The target is the Na+-translocating membrane potential-generating system MpsC domain-containing protein from Pleurocapsales.

Target sequence: MNKKVIRTKEIENLLSQKIRDAYQDRLEHKLDKVSYKLFDHTLVVMLEGITTSPEKVLRNNDRIYLANQVREVIDNVMQSQIQEIIEEVFDIKVVDFLSDTTIDNNLTGAIAIFEFKPNSI

Starting minibinder: MSRRRSFISFLRFLFEAFARRGSRYFRNDREMEEAMEELFEVFEDFLDDFDDDEFRRLVRLYRRAVRRRR

Structure prediction before any mutation:
């Protein structure tokens, strides 16, 4: 069994870069901030600035129901990709994953539960 | 930048998601088709300089393939 030691700052940079790249590649959207906290088997990821320009157009045209459906699609697709990125960066299977978006706060939060406790620095 | 290119990419993203996992977002194919038509209607004015008939045909093909209607 190979053990990889990743410093906290290196993990933060790599995780942030891969998540930002995913949003840029899929949605041509720049996130304002990506942050995370790791404790025990749990990783919490916070994404700020998640509302896209097309979503703003839908809301400005009073298409709120449609804007909500669009957000659900975005979240489901990006949730799967974020989970894959987390598994790739930590090289540990994620056995449970929860995420949700609050549009009013321009924020997506995600919680990943690892099969094994990640190695610390 | 192009706001037009960003909106095209956004629509492609949505239609690919609908084609792949439409039942996750909609109760049936009719509801999905109505959502796709509404998206096109809302964004058409922002795509006025976008005259790619191929993109519009792709949208219609995705809608038809998902619906499987006669």
């Amino acid at each position: 069994m190979n053990k990889k030691v990743i410093r906290t700052k290196e993990i933060e940079n790599l995780l942030s870069q891969k998540i930002r790249d995913a949003y840029q590649d899929r949605l041509e959207h720049k996130l304002d901030k990506v942050s995370y906290k790791l404790f025990d088997h749990t990783l919490v990821v916070m994404l700020e600035g998640i509302t896209t320009s097309p979503e703003k157009v839908l809301r400005n045209n009073d298409r709120i129901y449609l804007a909500n459906q669009v957000r659900e699609v975005i979240d489901n697709v990006m949730q799967s990709q974020i989970q894959e990125i987390i598994e790739e960066v930590f090289d540990i299977k994620v056995v449970d994953f929860l995420s949700d978006t609050t549009i009013d706060n321009n924020l997506t939060g995600a919680i990943a539960i690892f099969e094994f406790k990640p190695n610390s620095i | 930048m192009s706001r037009r290119r960003s909106f095209i990419s956004f629509l492609r993203f949505l239609f690919e998601a609908f084609a792949r996992r439409g039942s996750r977002y909609f109760r049936n194919d009719r509801e999905m088709e109505e959502a796709m038509e509404e998206l096109f209607e809302v964004f058409e004015d922002f795509l006025d300089d976008f005259d790619d008939d191929e993109f519009r045909r792709l949208v219609r093909l995705y809608r038809r393939a998902v619906r499987r209607r006669r």

All structures and binding changes here were predicted by a computational model, and none was measured.

Step 1 was R5D+F10W, and its predicted binding was about equal to that of the starting design. Both replacements sat in the binder's first helix, one reversing a charge and the other enlarging an aromatic ring. The model could place neither the start nor the variant on the target with confidence, so there were no contacts to compare. The start remained the best design so far.

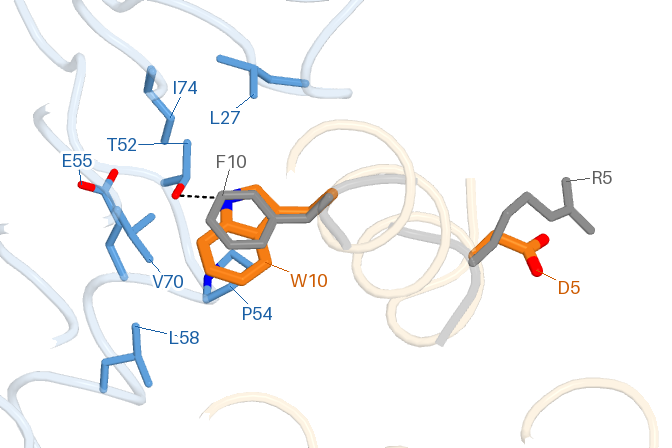
F10W and R5D with target L27, T52, P54, E55, L58, V70 and I74, showing old side chains in gray, new ones in orange and target residues in blue. Throughout, dashed lines are the polar contacts of just the one model drawn; only those that persist from model to model count as bonds in the text.

Step 2 was S6R+F18M. Think of it as a neutral change for predicted binding. In the first helix, a small polar residue became a long cationic one and a rigid ring became a flexible hydrophobic chain. The binder still had no reliable placement, and the pair was dropped.

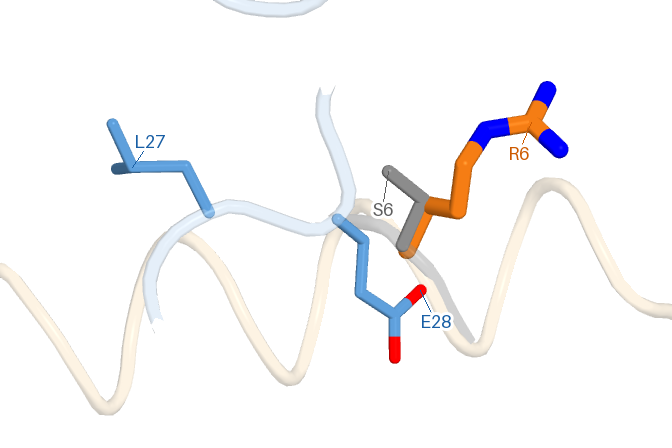
S6R with target L27 and E28.

Step 3 tried R3A+A17V, and what that did to predicted binding was weaken it. Valine favors helices less than alanine does, and removing the arginine cost the first helix a positive charge. Either might have mattered, but with the binding mode still uncertain, no contact could explain the loss.

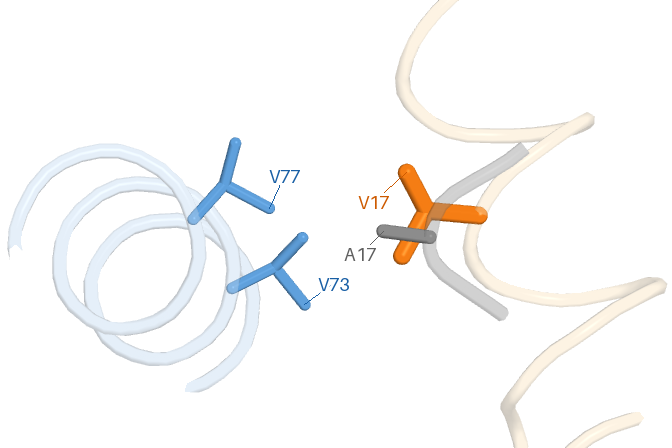
A17V with target V73 and V77.

Step 4 was F7Y+F13S. Per the model, binding moved downward relative to the start. Both replacements made the first helix more polar, and F13S removed a whole ring. Less hydrophobic surface to bury was a plausible cause, though again there was no trustworthy complex to check it against. The start stayed in place.

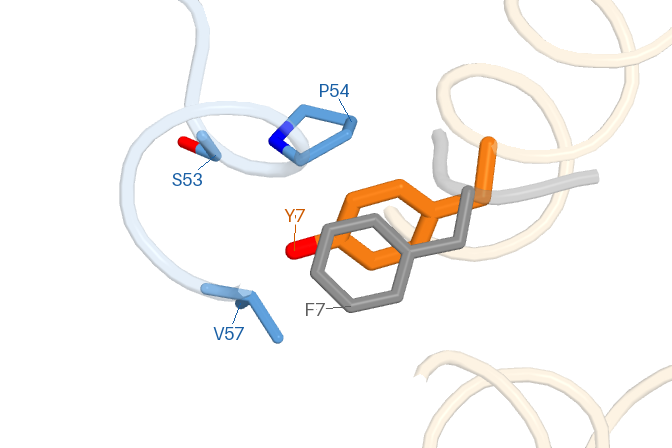
F7Y with target S53, P54 and V57.

Step 5 combined F10W+F18M, which basically pushed predicted binding upward. The binder now settled into a well-defined position. Its W10 lay against target L27, P54, V70 and I74, and both touched and hydrogen-bonded to T52, while its M18 only grazed target V73. Tryptophan suits such a site, offering a broad nonpolar face plus a ring NH that can donate a hydrogen bond.

That made W10 the tempting explanation, but each replacement had already appeared with another partner and brought no gain, so neither could take sole credit. Both were carried forward.

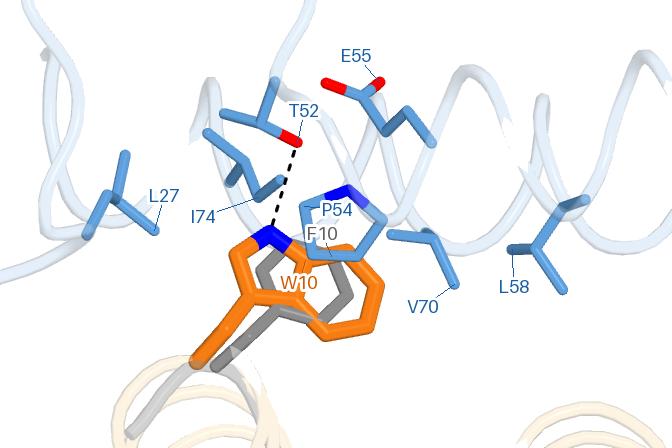
F10W with target L27, T52, P54, E55, L58, V70 and I74.

Step 6 was W10Y+L14M, with predicted binding far below that of the best design so far. Binder W10 had filled the site around target T52, and L14, one helical turn along, had rested on target V70 and V73. After the change, the model lost confidence in the placement. Tyrosine is smaller than tryptophan and methionine is floppier than leucine, so either could have loosened this patch. W10 and L14 stayed.

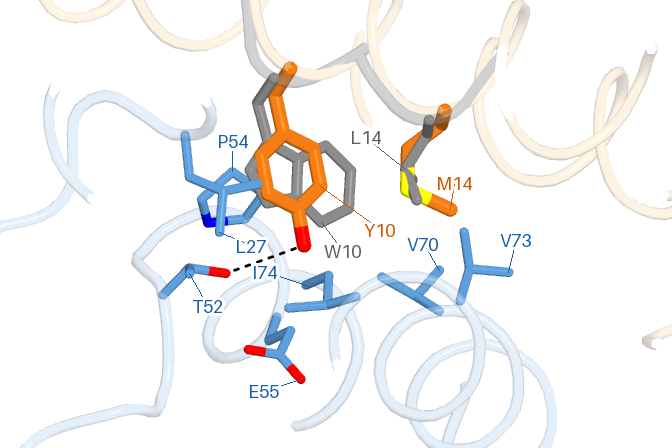
W10Y and L14M with target L27, T52, P54, E55, V70, V73 and I74.

Step 7 was R21D+F46Y. Think of this one as an upgrade to predicted binding. In the binder's loop, R21 had only brushed target N76, and D21 made no lasting contact. In the second helix, Y46 leaned on target V57 just as the phenylalanine had. Binder W10 also picked up a contact with target E55. These small shifts did not clearly explain the gain, but both replacements joined the best design so far.

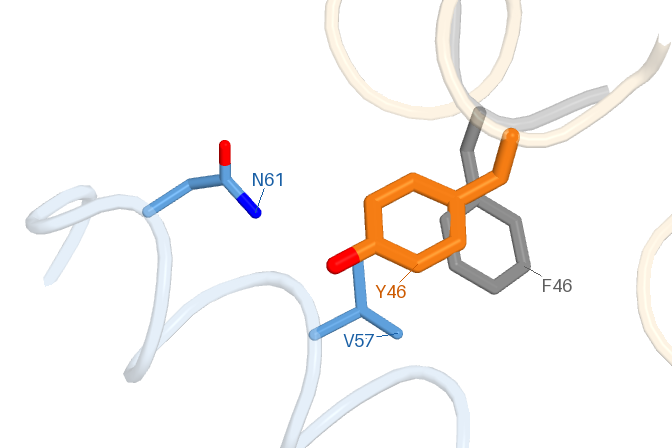
F46Y with target V57 and N61.

Step 8 tried F13Y+Y25R, and its effect on predicted binding was to weaken it sharply. Binder F13 had nestled among target R26, L27, I74 and V77, while Y25 in the loop had covered target E72, V73 and N76. The variant could not be placed reliably. Adding a hydroxyl at a mostly greasy site and trading the loop's ring for a charged chain were both plausible causes, and the pair was discarded.

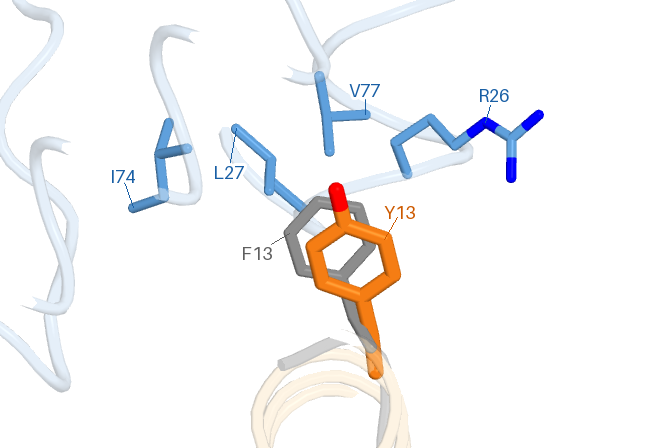
F13Y with target R26, L27, I74 and V77.

Step 9 was F13K+R24E. Per the model, binding fell a long way below the best design so far. No dependable complex remained. Lysine at binder position 13 would have brought a positive charge among hydrophobic residues and next to target R26, probably a poor fit on both grounds. The other replacement reversed the charge of a loop residue that had rested on target N76, so the blame could not be divided.

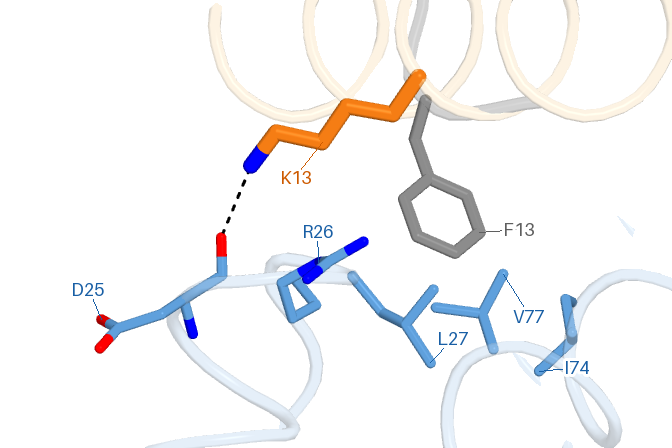
F13K with target D25, R26, L27, I74 and V77.

Step 10 paired F13Y+E38S, which basically pushed predicted binding downward. Binder Y13 still touched target R26, L27 and V77 but no longer I74. In the second helix, E38 had formed a salt bridge with target R63; S38 kept the contact with target L66 but offered R63 only a hydrogen bond. Nearby, binder L14 reached target I74, and W10 exchanged target E55 for L27.

Poorer ring packing and the missing charge pair could both have contributed, and neither replacement was kept. Since the complex held together with Y13 here, Y25R probably had a hand in the larger loss at step 8.

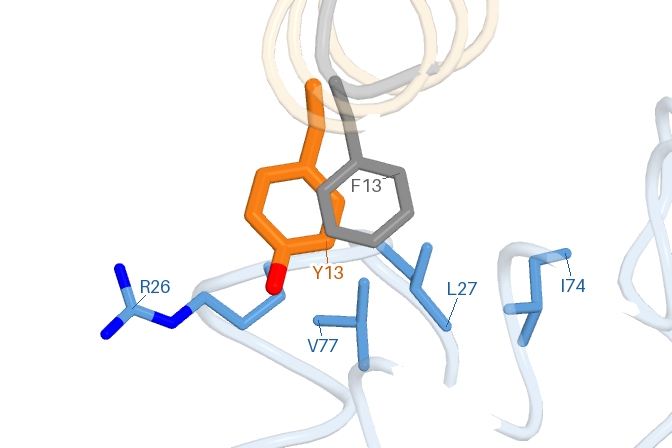
F13Y with target R26, L27, I74 and V77.

Step 11 was F26L+E41L, and its predicted binding was much worse than that of the best design so far. Binder F26, in the loop, had lain against target Q69, while E41 in the second helix had been at the fringe of target R63. The placement became uncertain. The ring may have supported the loop's shape, and the glutamate may have helped through long-range attraction to the arginine. Both were retained.

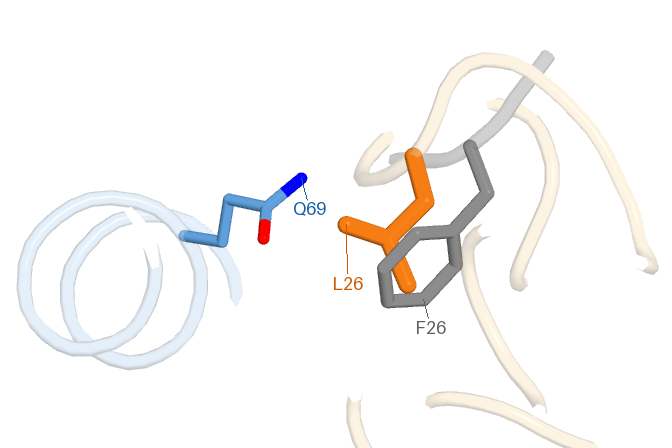
F26L with target Q69.

Step 12 was R5F+F26N. Think of it as a major downgrade to predicted binding. Binder R5 had made only glancing contact with target E28, and F26 was again the ring beside target Q69. The model no longer found a convincing arrangement. Losing it with both leucine and asparagine at position 26 suggested that the ring mattered, although neither had been tried alone. This pair was dropped too.

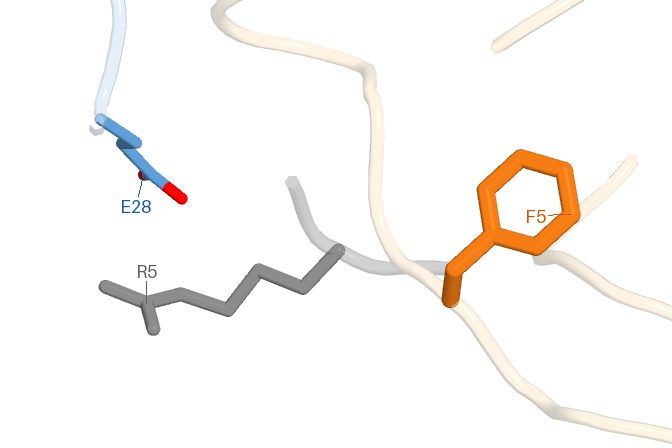
R5F with target E28, with the variant laid onto the earlier design's pose.

Step 13 tried F13D+E31I, and what it did to predicted binding was weaken it severely. The variant had no clear binding mode. Aspartate is short and costly to strip of water, so it was unlikely to stand in for binder F13 against target L27, I74 and V77, even with R26 nearby. Binder E31, in the second helix, had only skimmed target Y65 and Q69, making position 13 the likelier culprit. Neither replacement was kept.

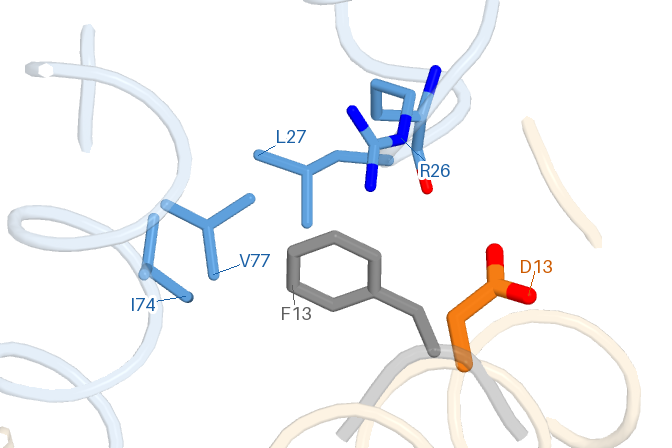
F13D with target R26, L27, I74 and V77, with the variant laid onto the earlier design's pose.

Step 14 was S6A+G22Q. Per the model, binding moved strongly upward from the best design so far. Binder A6 grazed target E28 as the serine had, and loop position 22 had no persistent target contact before or after. The differences lay elsewhere. The backbone of binder Y25 gained a hydrogen bond to target Q69, and binder V42 met target N61. Meanwhile, binder S9 lost its hydrogen bond to target E28, W10 left target E55, and Y25 stopped packing against target N76.

That exchange did not obviously account for so large a gain. Alanine favors helices more than serine does, and replacing glycine restricts a backbone, so the binder may have held its bound shape more readily. Both replacements were carried forward.

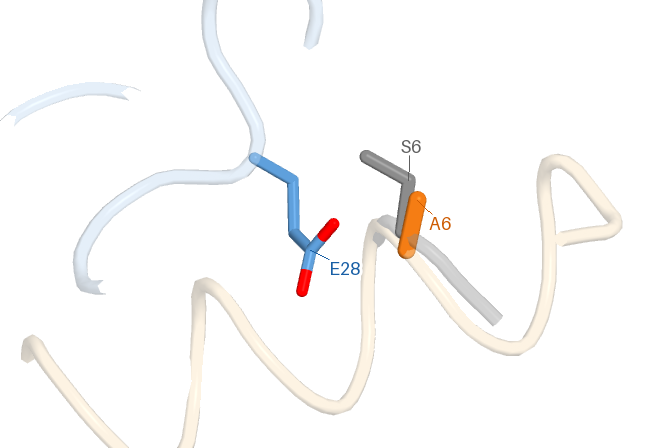
S6A with target E28.

Step 15 was F7L+A35Y, which basically pushed predicted binding down. Binder F7 had spanned target S53, P54 and V57, whereas L7 reached only P54. In the second helix, A35 had scarcely met target L66, and Y35 pressed against both L66 and Q69. However, binder W10 lost target I74, E38 lost its packing against target R63, and V42 lost target N61. The smaller leucine may have left a gap, or the tyrosine may have wedged the helix away. The pair was dropped.

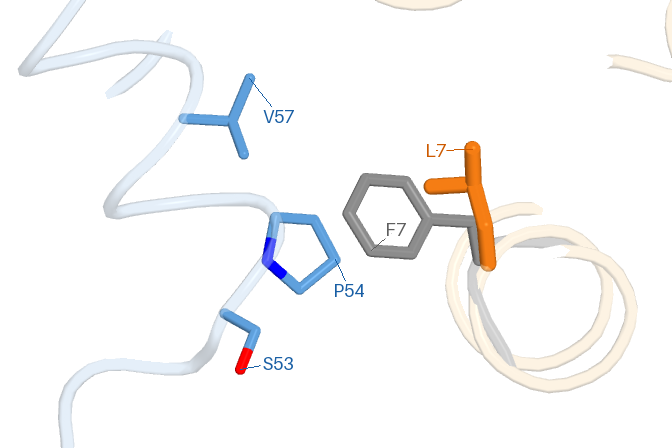
F7L with target S53, P54 and V57.

Step 16 was F13I+R24Y, with predicted binding well short of the best design so far. Binder I13 kept target R26, L27 and V77 but missed I74, as tyrosine had. Binder R24 had touched and hydrogen-bonded to target N76, and Y24 did both with E72 instead. Binder R5 gained a salt bridge to target E28, while M1 lost contact with it. Hydrophobicity alone may not have been enough at position 13, though the rearranged loop contact could also have been costly. Neither replacement was adopted.

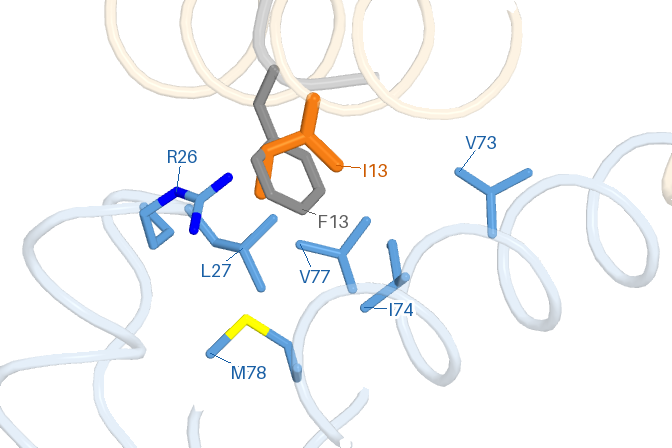
F13I with target R26, L27, V73, I74, V77 and M78.

The overall best was the design from step 14, carrying S6A+F10W+F18M+R21D+G22Q+F46Y. It had a confidently modelled interface and far better predicted binding than the start.

Final sequence: MSRRRAFISWLRFLFEAMARDQSRYFRNDREMEEAMEELFEVFEDYLDDFDDDEFRRLVRLYRRAVRRRR

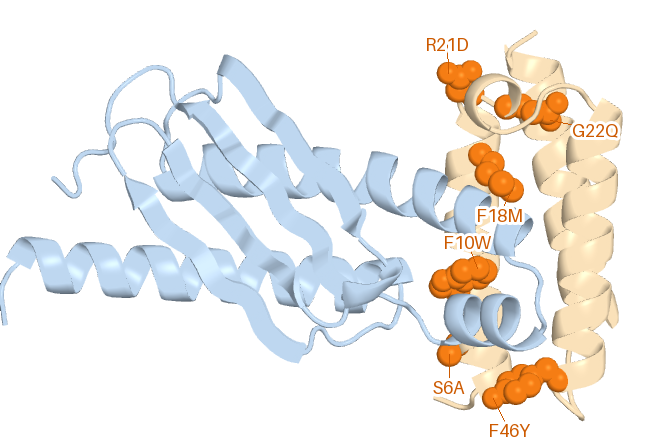
The whole final complex, with the target in pale blue, the binder in pale orange and side chains that differ from the start as orange spheres.

For this target, the predictions favor a hydrophobic first helix built around large aromatics. Binder W10 covered target P54, V70 and I74 and hydrogen-bonded to T52, F13 filled the site lined by target R26, L27, I74 and V77, and F7 spanned target S53, P54 and V57. Binder L14 and M18 extended that face over target V73. In the second helix, L39, V42, F43 and Y46 supplied nonpolar surface for the target patch around V57, L58 and L66, though of these only position 46 was varied.

Around that core, the predictions favor an acidic binder E38 opposite target R63, R24 beside target N76, and aromatic rings at loop positions 25 and 26. Alanine at 6 and glutamine at 22 were favored as a pair despite making little direct contact.

They argue against shrinking the rings at 7 and 10, and most consistently against replacing F13, since every variant with a polar, charged or branched residue there was predicted to bind worse. Extra bulk at 35 also looked risky. Because the replacements always came in pairs, these preferences are inferences about each position.